# Minibinder design review: a Eubacteriales helix-turn-helix regulator

The target is a helix-turn-helix transcriptional regulator from Eubacteriales.

Target sequence: MALKDRIKEERVKLNLNQVELAKIFNVTKQTVSNWESGNRIPDTLMLTKLADFFNISVDSLLGRPSLDRKDSNDKFIDELDSPDDIKELIKVFMSLDEESKEKMLKIAQVFIDEEKQNK

Starting binder: PSALYETFARGLNGDVSAETAAHLSLISKILADVLEEQGAPESTIRLARRFERRYKQLAMVQQVKEENQ

Folding the sequences together gives this model.
Amino acid sequence: MALKDRIKEERVKLNLNQVELAKIFNVTKQTVSNWESGNRIPDTLMLTKLADFFNISVDSLLGRPSLDRKDSNDKFIDELDSPDDIKELIKVFMSLDEESKEKMLKIAQVFIDEEKQNK
Amino acid sequence: PSALYETFARGLNGDVSAETAAHLSLISKILADVLEEQGAPESTIRLARRFERRYKQLAMVQQVKEENQ
């Protein structure tokens, strides 16, 4: 898959239109359109920013084959849509010592209360 | 903790504000930082870091949606 196709694929996965993606990166819609048509190639710094935002490696963004590596340096994002993954995260949170857990619960409750107030 | 679970689940579905998504990212970051300091297994730290990154991404998406509306 070519870079132009990878950029479009990742944008659509996030339910973003070209104007919205352009705003995130402080570029024009025309710039995003040119990236996705293959008329322009993002420079090295922009490629890094795109890869970081999409939570994929630069190699994956460029359409290069992903090398299977066991180390943790590669930024592969597993799909996190599973309720089991959230349950596991909560289980990990609840396993902290009481001081850490109490502190984090206070922070979490403030955020939950703010969400309810804003809606 | 069921309220915490519900908020995290709504966040993944895009049912939260950009501010709430950013807070979920921060909570995940703090959890990962604490786990790393305590020497927790790498797989456990990696789980928390993945949620940190996912909610940071969702916060940026939601912020731009709110600005367009």

Every structure and outcome here is a computed prediction, and none is a laboratory measurement.

## Gln57→Glu

Gln57, in the binder's third helix, rests against target Leu14 and Phe53 and hydrogen-bonds to the Phe53 backbone. The glutamate design ranks worse, so the starting binder remains the baseline. Glu57 still meets Phe53 but loses both Leu14 and the hydrogen bond, probably because a carboxylate cannot donate to a backbone carbonyl as an amide can.

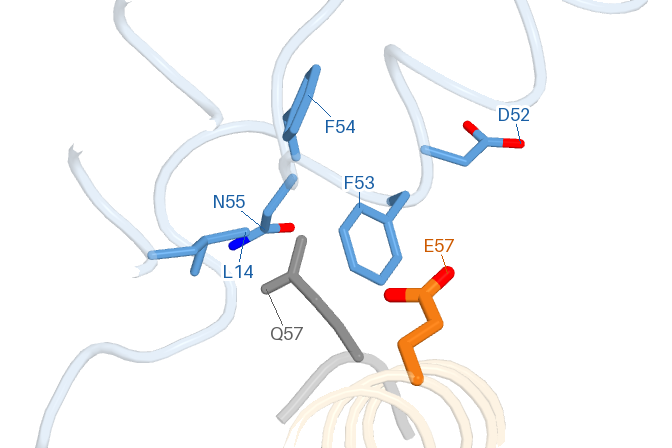
Gln57→Glu near target Leu14, Phe53 and Asn55, with the old side chain gray, the new one orange and target residues blue. Only one of the repeated predictions is pictured each time, with dashes for its possible hydrogen bonds; the text counts only contacts that most of the models share.

## Gly11→Ala

Gly11, in the binder's first helix, has no stable contact with the target. With alanine the modelled interface improves, and this design becomes the baseline. Ala11 makes no lasting contact either, so the gain may come from alanine's greater preference for a helix.

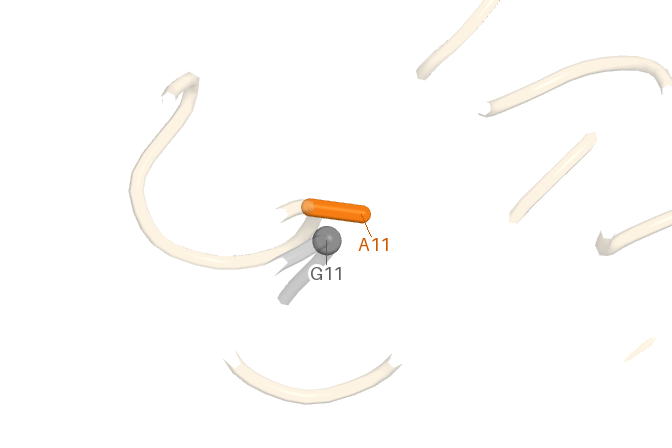
Gly11→Ala, with no target residue near enough to draw.

## Leu31→Arg + Leu35→Met + Tyr55→Ile

In the binder's second helix, Leu31 sits among target Leu89, Val92, Phe93, Leu96 and Met104, and Leu35 meets Val92. Tyr55, in the third, grazes target Ile86. This design ranks far worse and is dropped. Arg31 retains only Phe93 and Leu96, Met35 keeps Val92, and Ile55 loses contact. A charge in a hydrophobic patch is the likeliest culprit, though it is not tested alone.

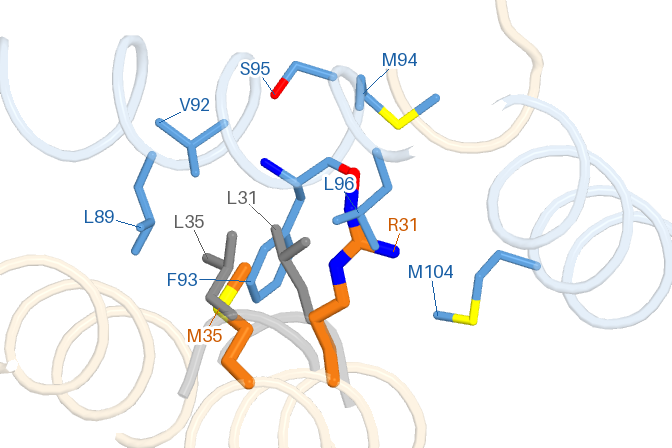
Leu31→Arg and Leu35→Met beside target Leu89, Val92, Phe93, Leu96 and Met104.

## Tyr5→Thr + Arg10→Val

In the first helix, Tyr5 lies against target Ile86 and Lys87, while Arg10 forms a salt bridge with target Glu115. The pair is predicted to weaken binding, and the baseline stands. Thr5 only brushes Ile86 and Ile90, and Val10 has no steady partner. Either the lost ring or the lost charge could be responsible.

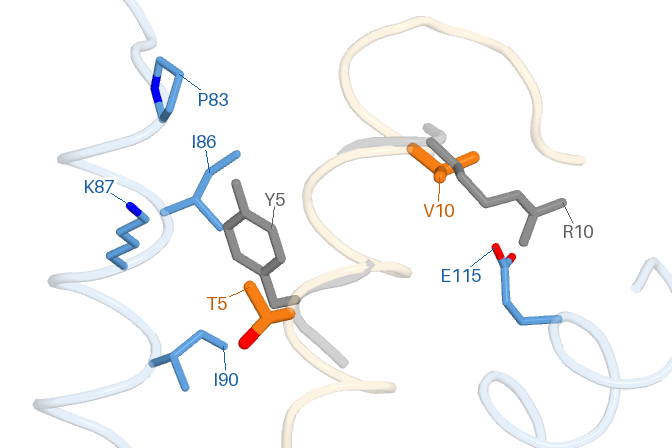
Tyr5→Thr and Arg10→Val with target Ile86, Lys87, Ile90 and Glu115.

## His23→Ser

His23, in the second helix, leans on target Phe111. The modelled interface deteriorates with serine, so histidine stays. Ser23 still reaches Phe111, but binder Ile27 no longer does. A small hydroxyl side chain probably covers the aromatic ring less well.

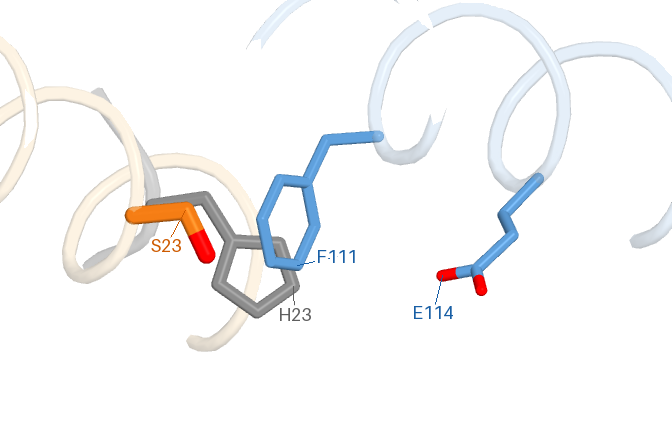
His23→Ser beside target Phe111 and Glu114.

## Ser28→Pro

Ser28, midway along the second helix, has only a glancing contact with target Leu89. Proline ranks worse and is discarded. It makes no stable contact and, lacking a backbone NH, probably strains the helix that carries Ile27 and Leu31.

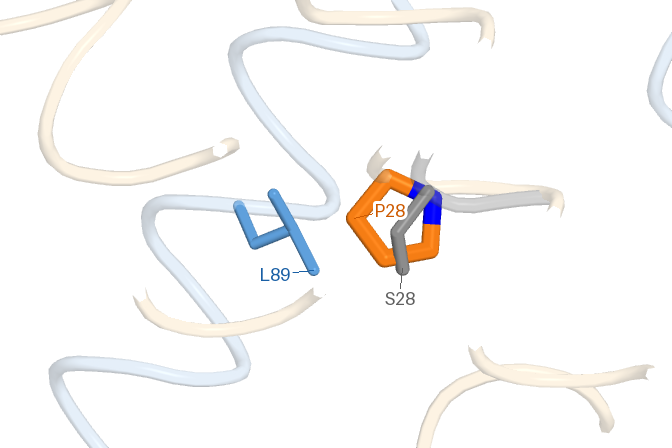
Ser28→Pro next to target Leu89.

## Tyr5→Arg + Ile27→Val + Val61→Leu

Tyr5 contacts target Ile86 and Lys87, Ile27 contacts Ala108 and Phe111, and Val61, in the third helix, meets Leu14, Leu16 and Phe53. Together the mutations are predicted to weaken binding greatly, and none is kept. Arg5 moves to Ile90, Val27 trades Ala108 for Ile107, and Leu61 keeps the same partners. With all three binder helices altered, the cause cannot be assigned.

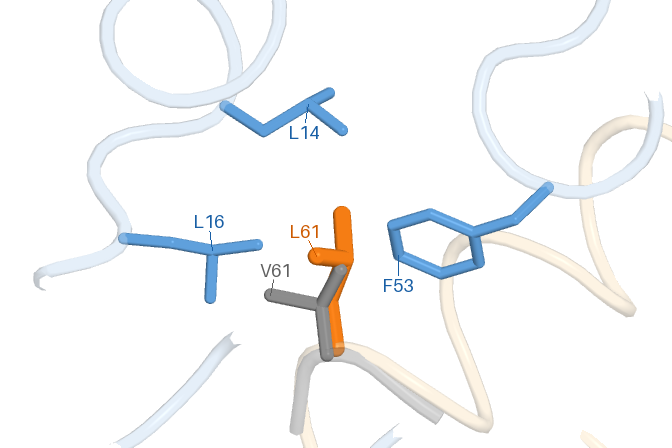
Val61→Leu among target Leu14, Leu16 and Phe53.

## Asp15→Tyr + Ile30→Met

Asp15, in a binder loop, skims target Glu115, and Ile30, in the second helix, rests on target Met104. The design ranks worse, leaving the baseline unchanged. Tyr15 finds no partner. Met30 adds Ile107, but binder Leu31 loses Met104, so the longer side chain may be competing with its neighbour.

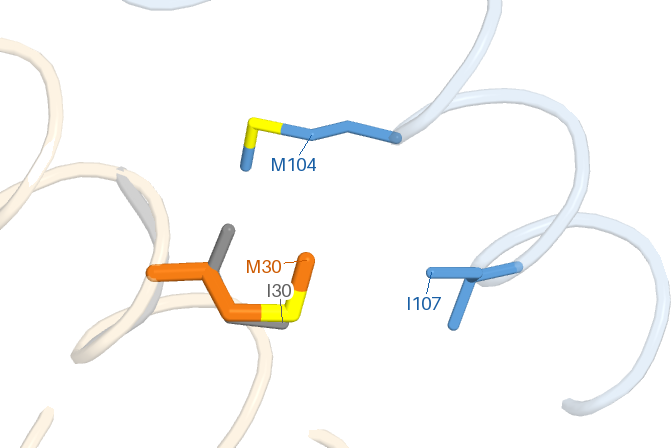
Asp15→Tyr's companion mutation, Ile30→Met, with target Met104 and Ile107.

## Leu31→Phe

Leu31 occupies the target's hydrophobic patch around Val92, Phe93 and Met104. Phenylalanine is predicted to weaken binding and is not adopted. It touches the same residues, so its contacts do not explain the result; the flat, rigid ring may simply fit less well.

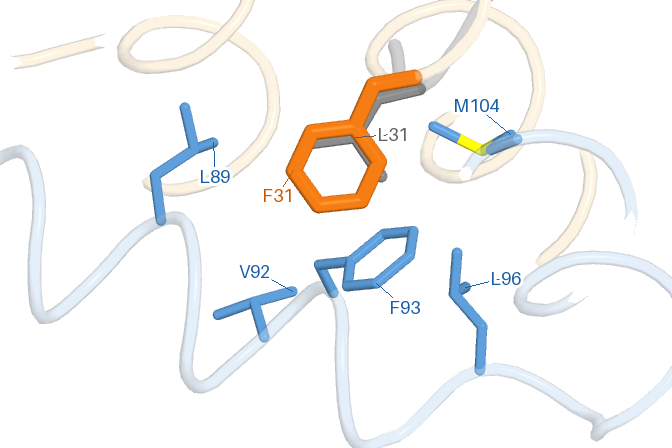
Leu31→Phe among target Leu89, Val92, Phe93, Leu96 and Met104.

## Arg10→Thr + Ile27→Ala + Arg53→Phe

Arg10 pairs with target Glu115, Ile27 lies on Ala108 and Phe111, and Arg53, in the third helix, has a backbone hydrogen bond with target Asn55. The modelled interface deteriorates sharply, and the set is dropped. Thr10 loses the salt bridge, Ala27 only grazes Met104, and binder Phe53 meets Asn55 without the hydrogen bond. Binder Thr20 also loses its bond to Glu115, so the damage plausibly accumulates across sites.

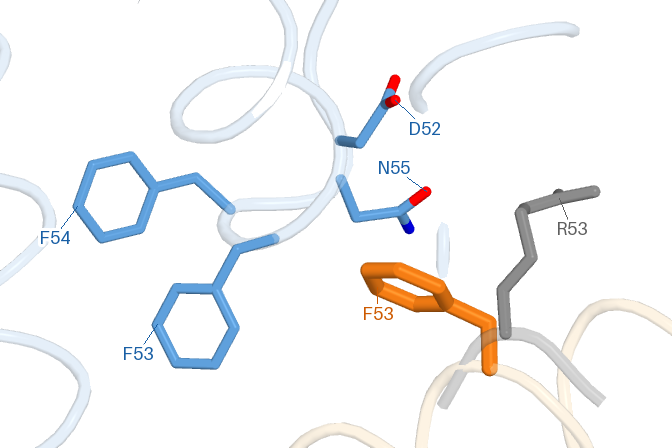
Arg53→Phe on the binder, near target Asp52, Phe53, Phe54 and Asn55.

## Leu4→Met + Leu31→Val

Leu4, in the first helix, touches target Ile90, while Leu31 spans the hydrophobic patch. This combination ranks worse and is set aside. Met4 adds Phe93, but Val31 holds only Phe93 and Met104. The shorter reach at position 31 may outweigh the added contact.

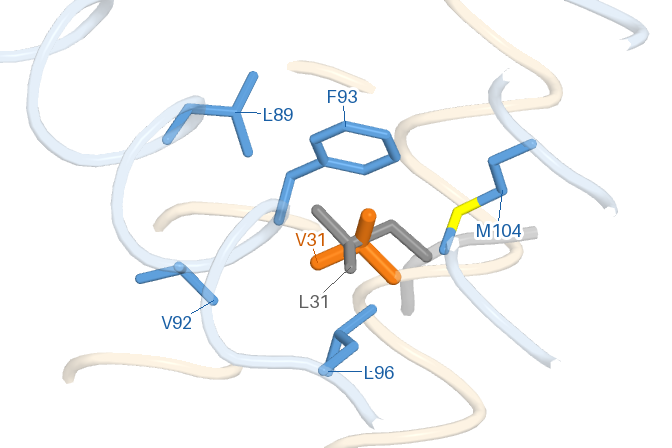
Leu31→Val with target Leu89, Val92, Phe93, Leu96 and Met104.

## Phe8→Lys

Phe8, in the first helix, covers target Ile86 and Leu89. Lysine is predicted to weaken binding, so phenylalanine remains. Lys8 keeps Leu89 but loses Ile86, and a flexible, charged chain is probably a poor substitute for a ring on this nonpolar surface.

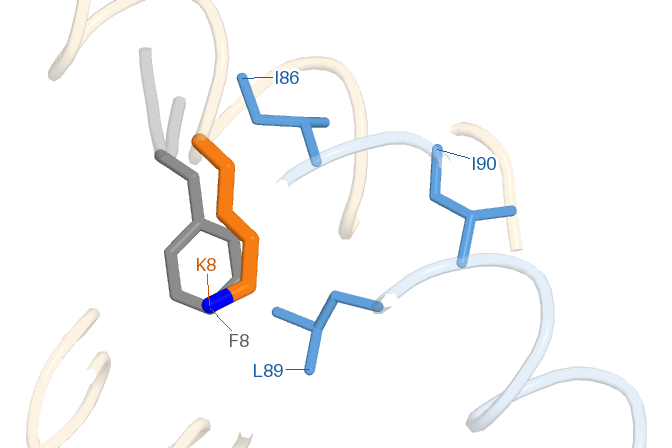
Phe8→Lys near target Ile86, Leu89 and Ile90.

## Ala9→Ile + Arg10→Lys + Arg54→Leu

Ala9 brushes target Ile86, Arg10 bridges to Glu115, and Arg54, in the third helix, lightly touches target Asn55 and Asp81. The baseline holds, as this design ranks worse. Ile9 settles against Pro83 and Ile86, but Lys10 forms no salt bridge despite its charge, and Leu54 only skims Asn55. Weaker charge pairing could offset the new packing.

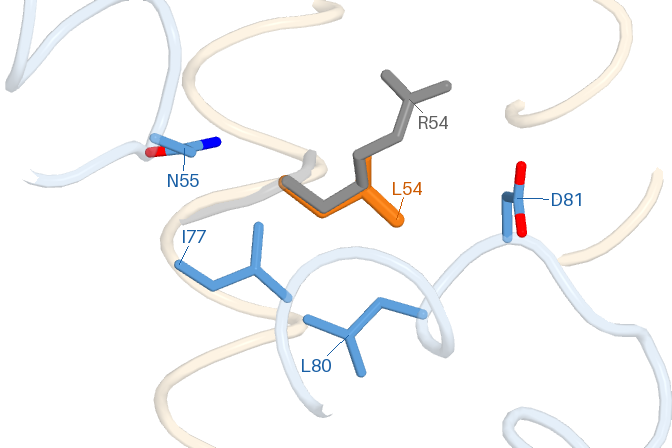
Arg54→Leu near target Asn55, Ile77, Leu80 and Asp81.

## Arg54→Tyr

In the baseline, Arg54 sits at the fringe of target Asn55 and Asp81. The modelled interface deteriorates with tyrosine, which is discarded even though it gains contact with Leu80. Like leucine, it removes a positive charge near Asp81, suggesting that even a loose electrostatic attraction helps here.

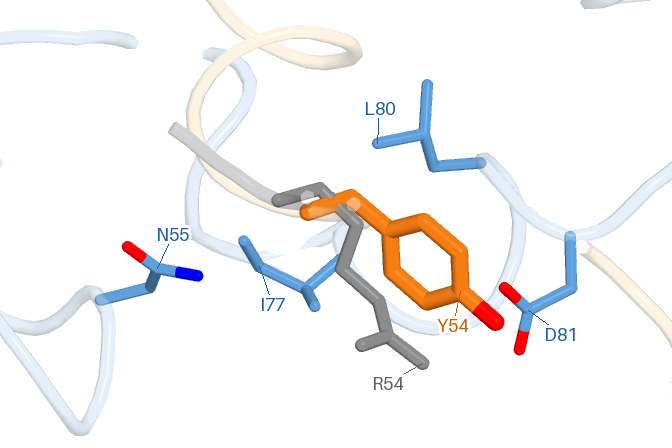
Arg54→Tyr near target Asn55, Ile77, Leu80 and Asp81.

## Leu31→Val

Here the only change is to Leu31, whose target partners run from Leu89 to Met104. Valine ranks worse, and leucine stays. Val31 keeps Phe93, Leu96 and Met104 but falls short of Leu89 and Val92. Alongside the phenylalanine and arginine designs, this suggests that the patch prefers leucine's length and shape as well as its hydrophobicity.

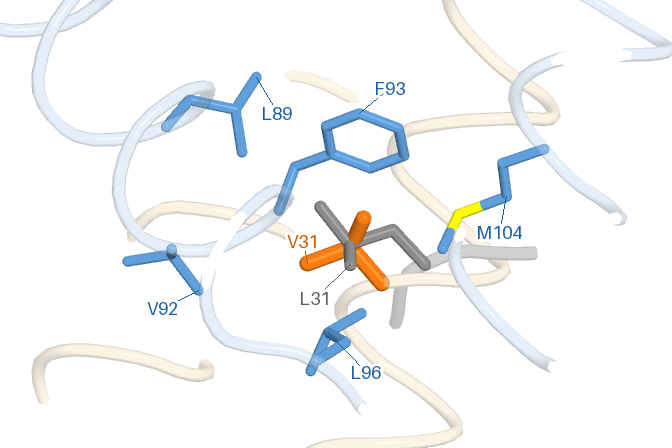
Leu31→Val alone, among target Leu89, Val92, Phe93, Leu96 and Met104.

## Gln38→Ile + Ala48→Val

Gln38, in the second helix, grazes target Leu96, Asp97 and Ser100, and Ala48, in the third, grazes Leu89. The mutations are predicted to weaken binding and are not retained. Ile38 has no steady contact. Val48 engages Leu89 while binder Leu31 loses it, so the added bulk may displace a more useful contact.

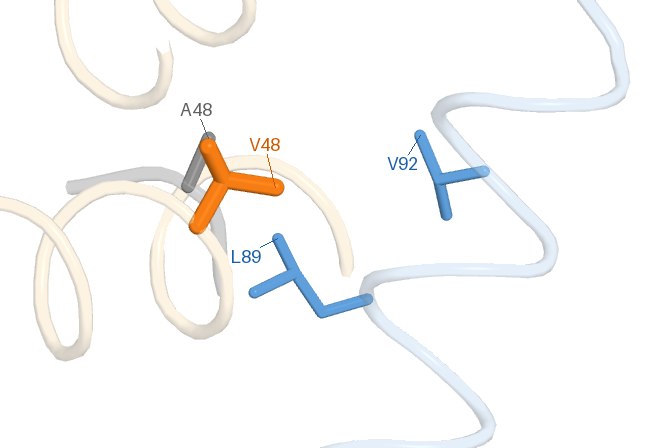
Ala48→Val beside target Leu89 and Val92.

## Ala3→Glu + Asp33→Glu

Ala3, early in the first helix, just reaches target Ile112, and Asp33, in the second, has no stable contact. The design ranks better and becomes the baseline. Glu3 lies against Ile112, hydrogen-bonds to Gln109 and forms a salt bridge with Lys116, although it also approaches the like-charged Asp113. These interactions are the likely source of the gain, but Glu33, still without a partner, may help by stabilizing its helix.

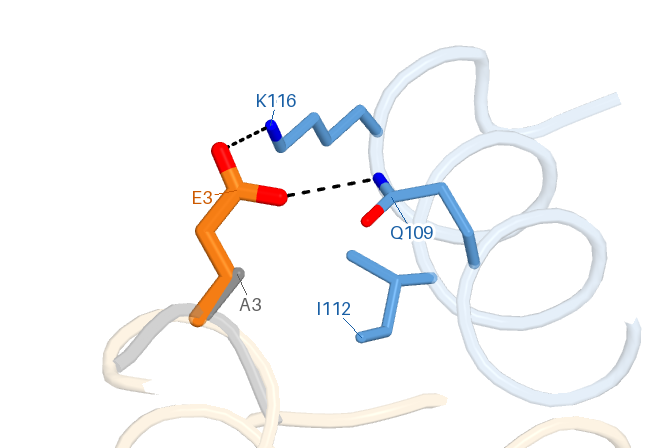
Ala3→Glu with target Gln109, Ile112 and Lys116.

## Leu4→Val + Ile30→Ala + Met60→Ile

In the new baseline, Leu4 contacts target Ile90, Phe93 and Ile112, Ile30 contacts Met104, and Met60, in the third helix, contacts Phe53. These mutations are predicted to strengthen binding and are carried forward. The binder shifts on the target: Val4 meets Leu105, Ala30 nestles among Met104, Ile107, Ala108 and Phe111, and Ile60 adds Ile24. Binder Tyr5 leaves Ile86 and Lys87 for Phe93 and Leu105. Smaller side chains may let the helices seat differently, but no mutation can be credited individually.

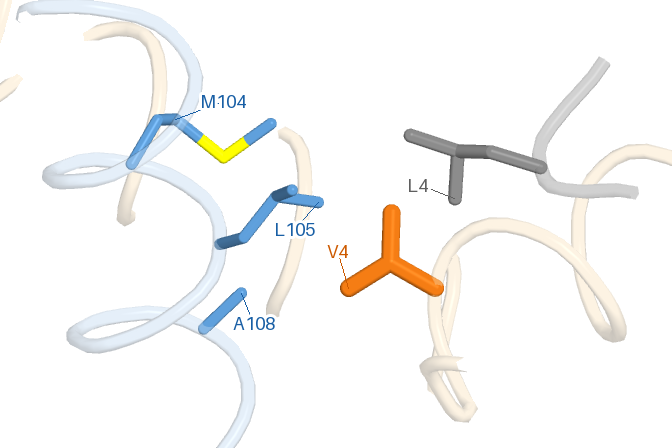
Leu4→Val near target Met104, Leu105 and Ala108, with the old binder superimposed on the new pose.

## The resulting binder

The best design combines Ala3→Glu + Leu4→Val + Gly11→Ala + Ile30→Ala + Asp33→Glu + Met60→Ile. It ranks far better than the start, and its interface is predicted with confidence.

Final binder: PSEVYETFARALNGDVSAETAAHLSLISKALAEVLEEQGAPESTIRLARRFERRYKQLAIVQQVKEENQ

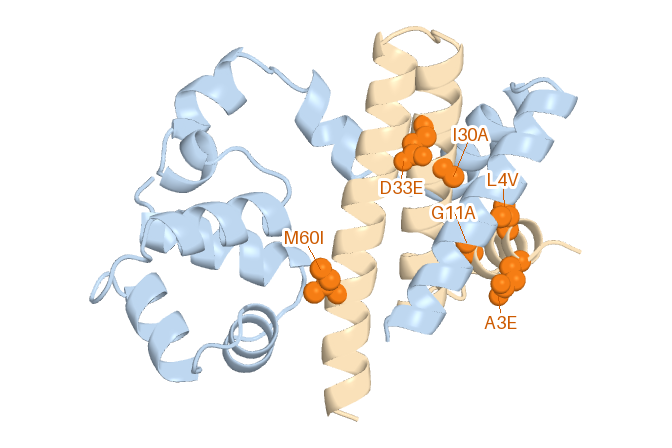
The final complex, with the target pale blue, the binder pale orange and side chains that differ from the start as orange spheres.

## What the target wants

The predictions favor close-fitting nonpolar side chains across the target's C-terminal helices. Binder Leu31 covers Val92, Leu96 and Met104, while Tyr5 and Phe8 supply rings around Phe93. His23 and Leu26 meet Ile112, and the small Val4 and Ala30, supported only as part of a set, face Leu105 and the stretch from Met104 to Phe111.

At the target's Leu14, Ile24 and Phe53 patch, the predictions favor an amide at binder position 57 for the backbone hydrogen bond, with branched aliphatic residues at 60, 61 and 64. Complementary charges line the edges: binder Glu3, Glu37, Lys65 and Glu67 pair with target Lys116, Lys103, Glu20 and Lys23, respectively.

The predictions argue against charge at binder positions 8 and 57, a larger or smaller residue at 31, serine at 23, proline at 28 and tyrosine in place of Arg54. Every design replacing Arg10 also ranks worse, though each carries other mutations. All these comparisons precede the shift in pose, so they may not transfer fully to the final arrangement.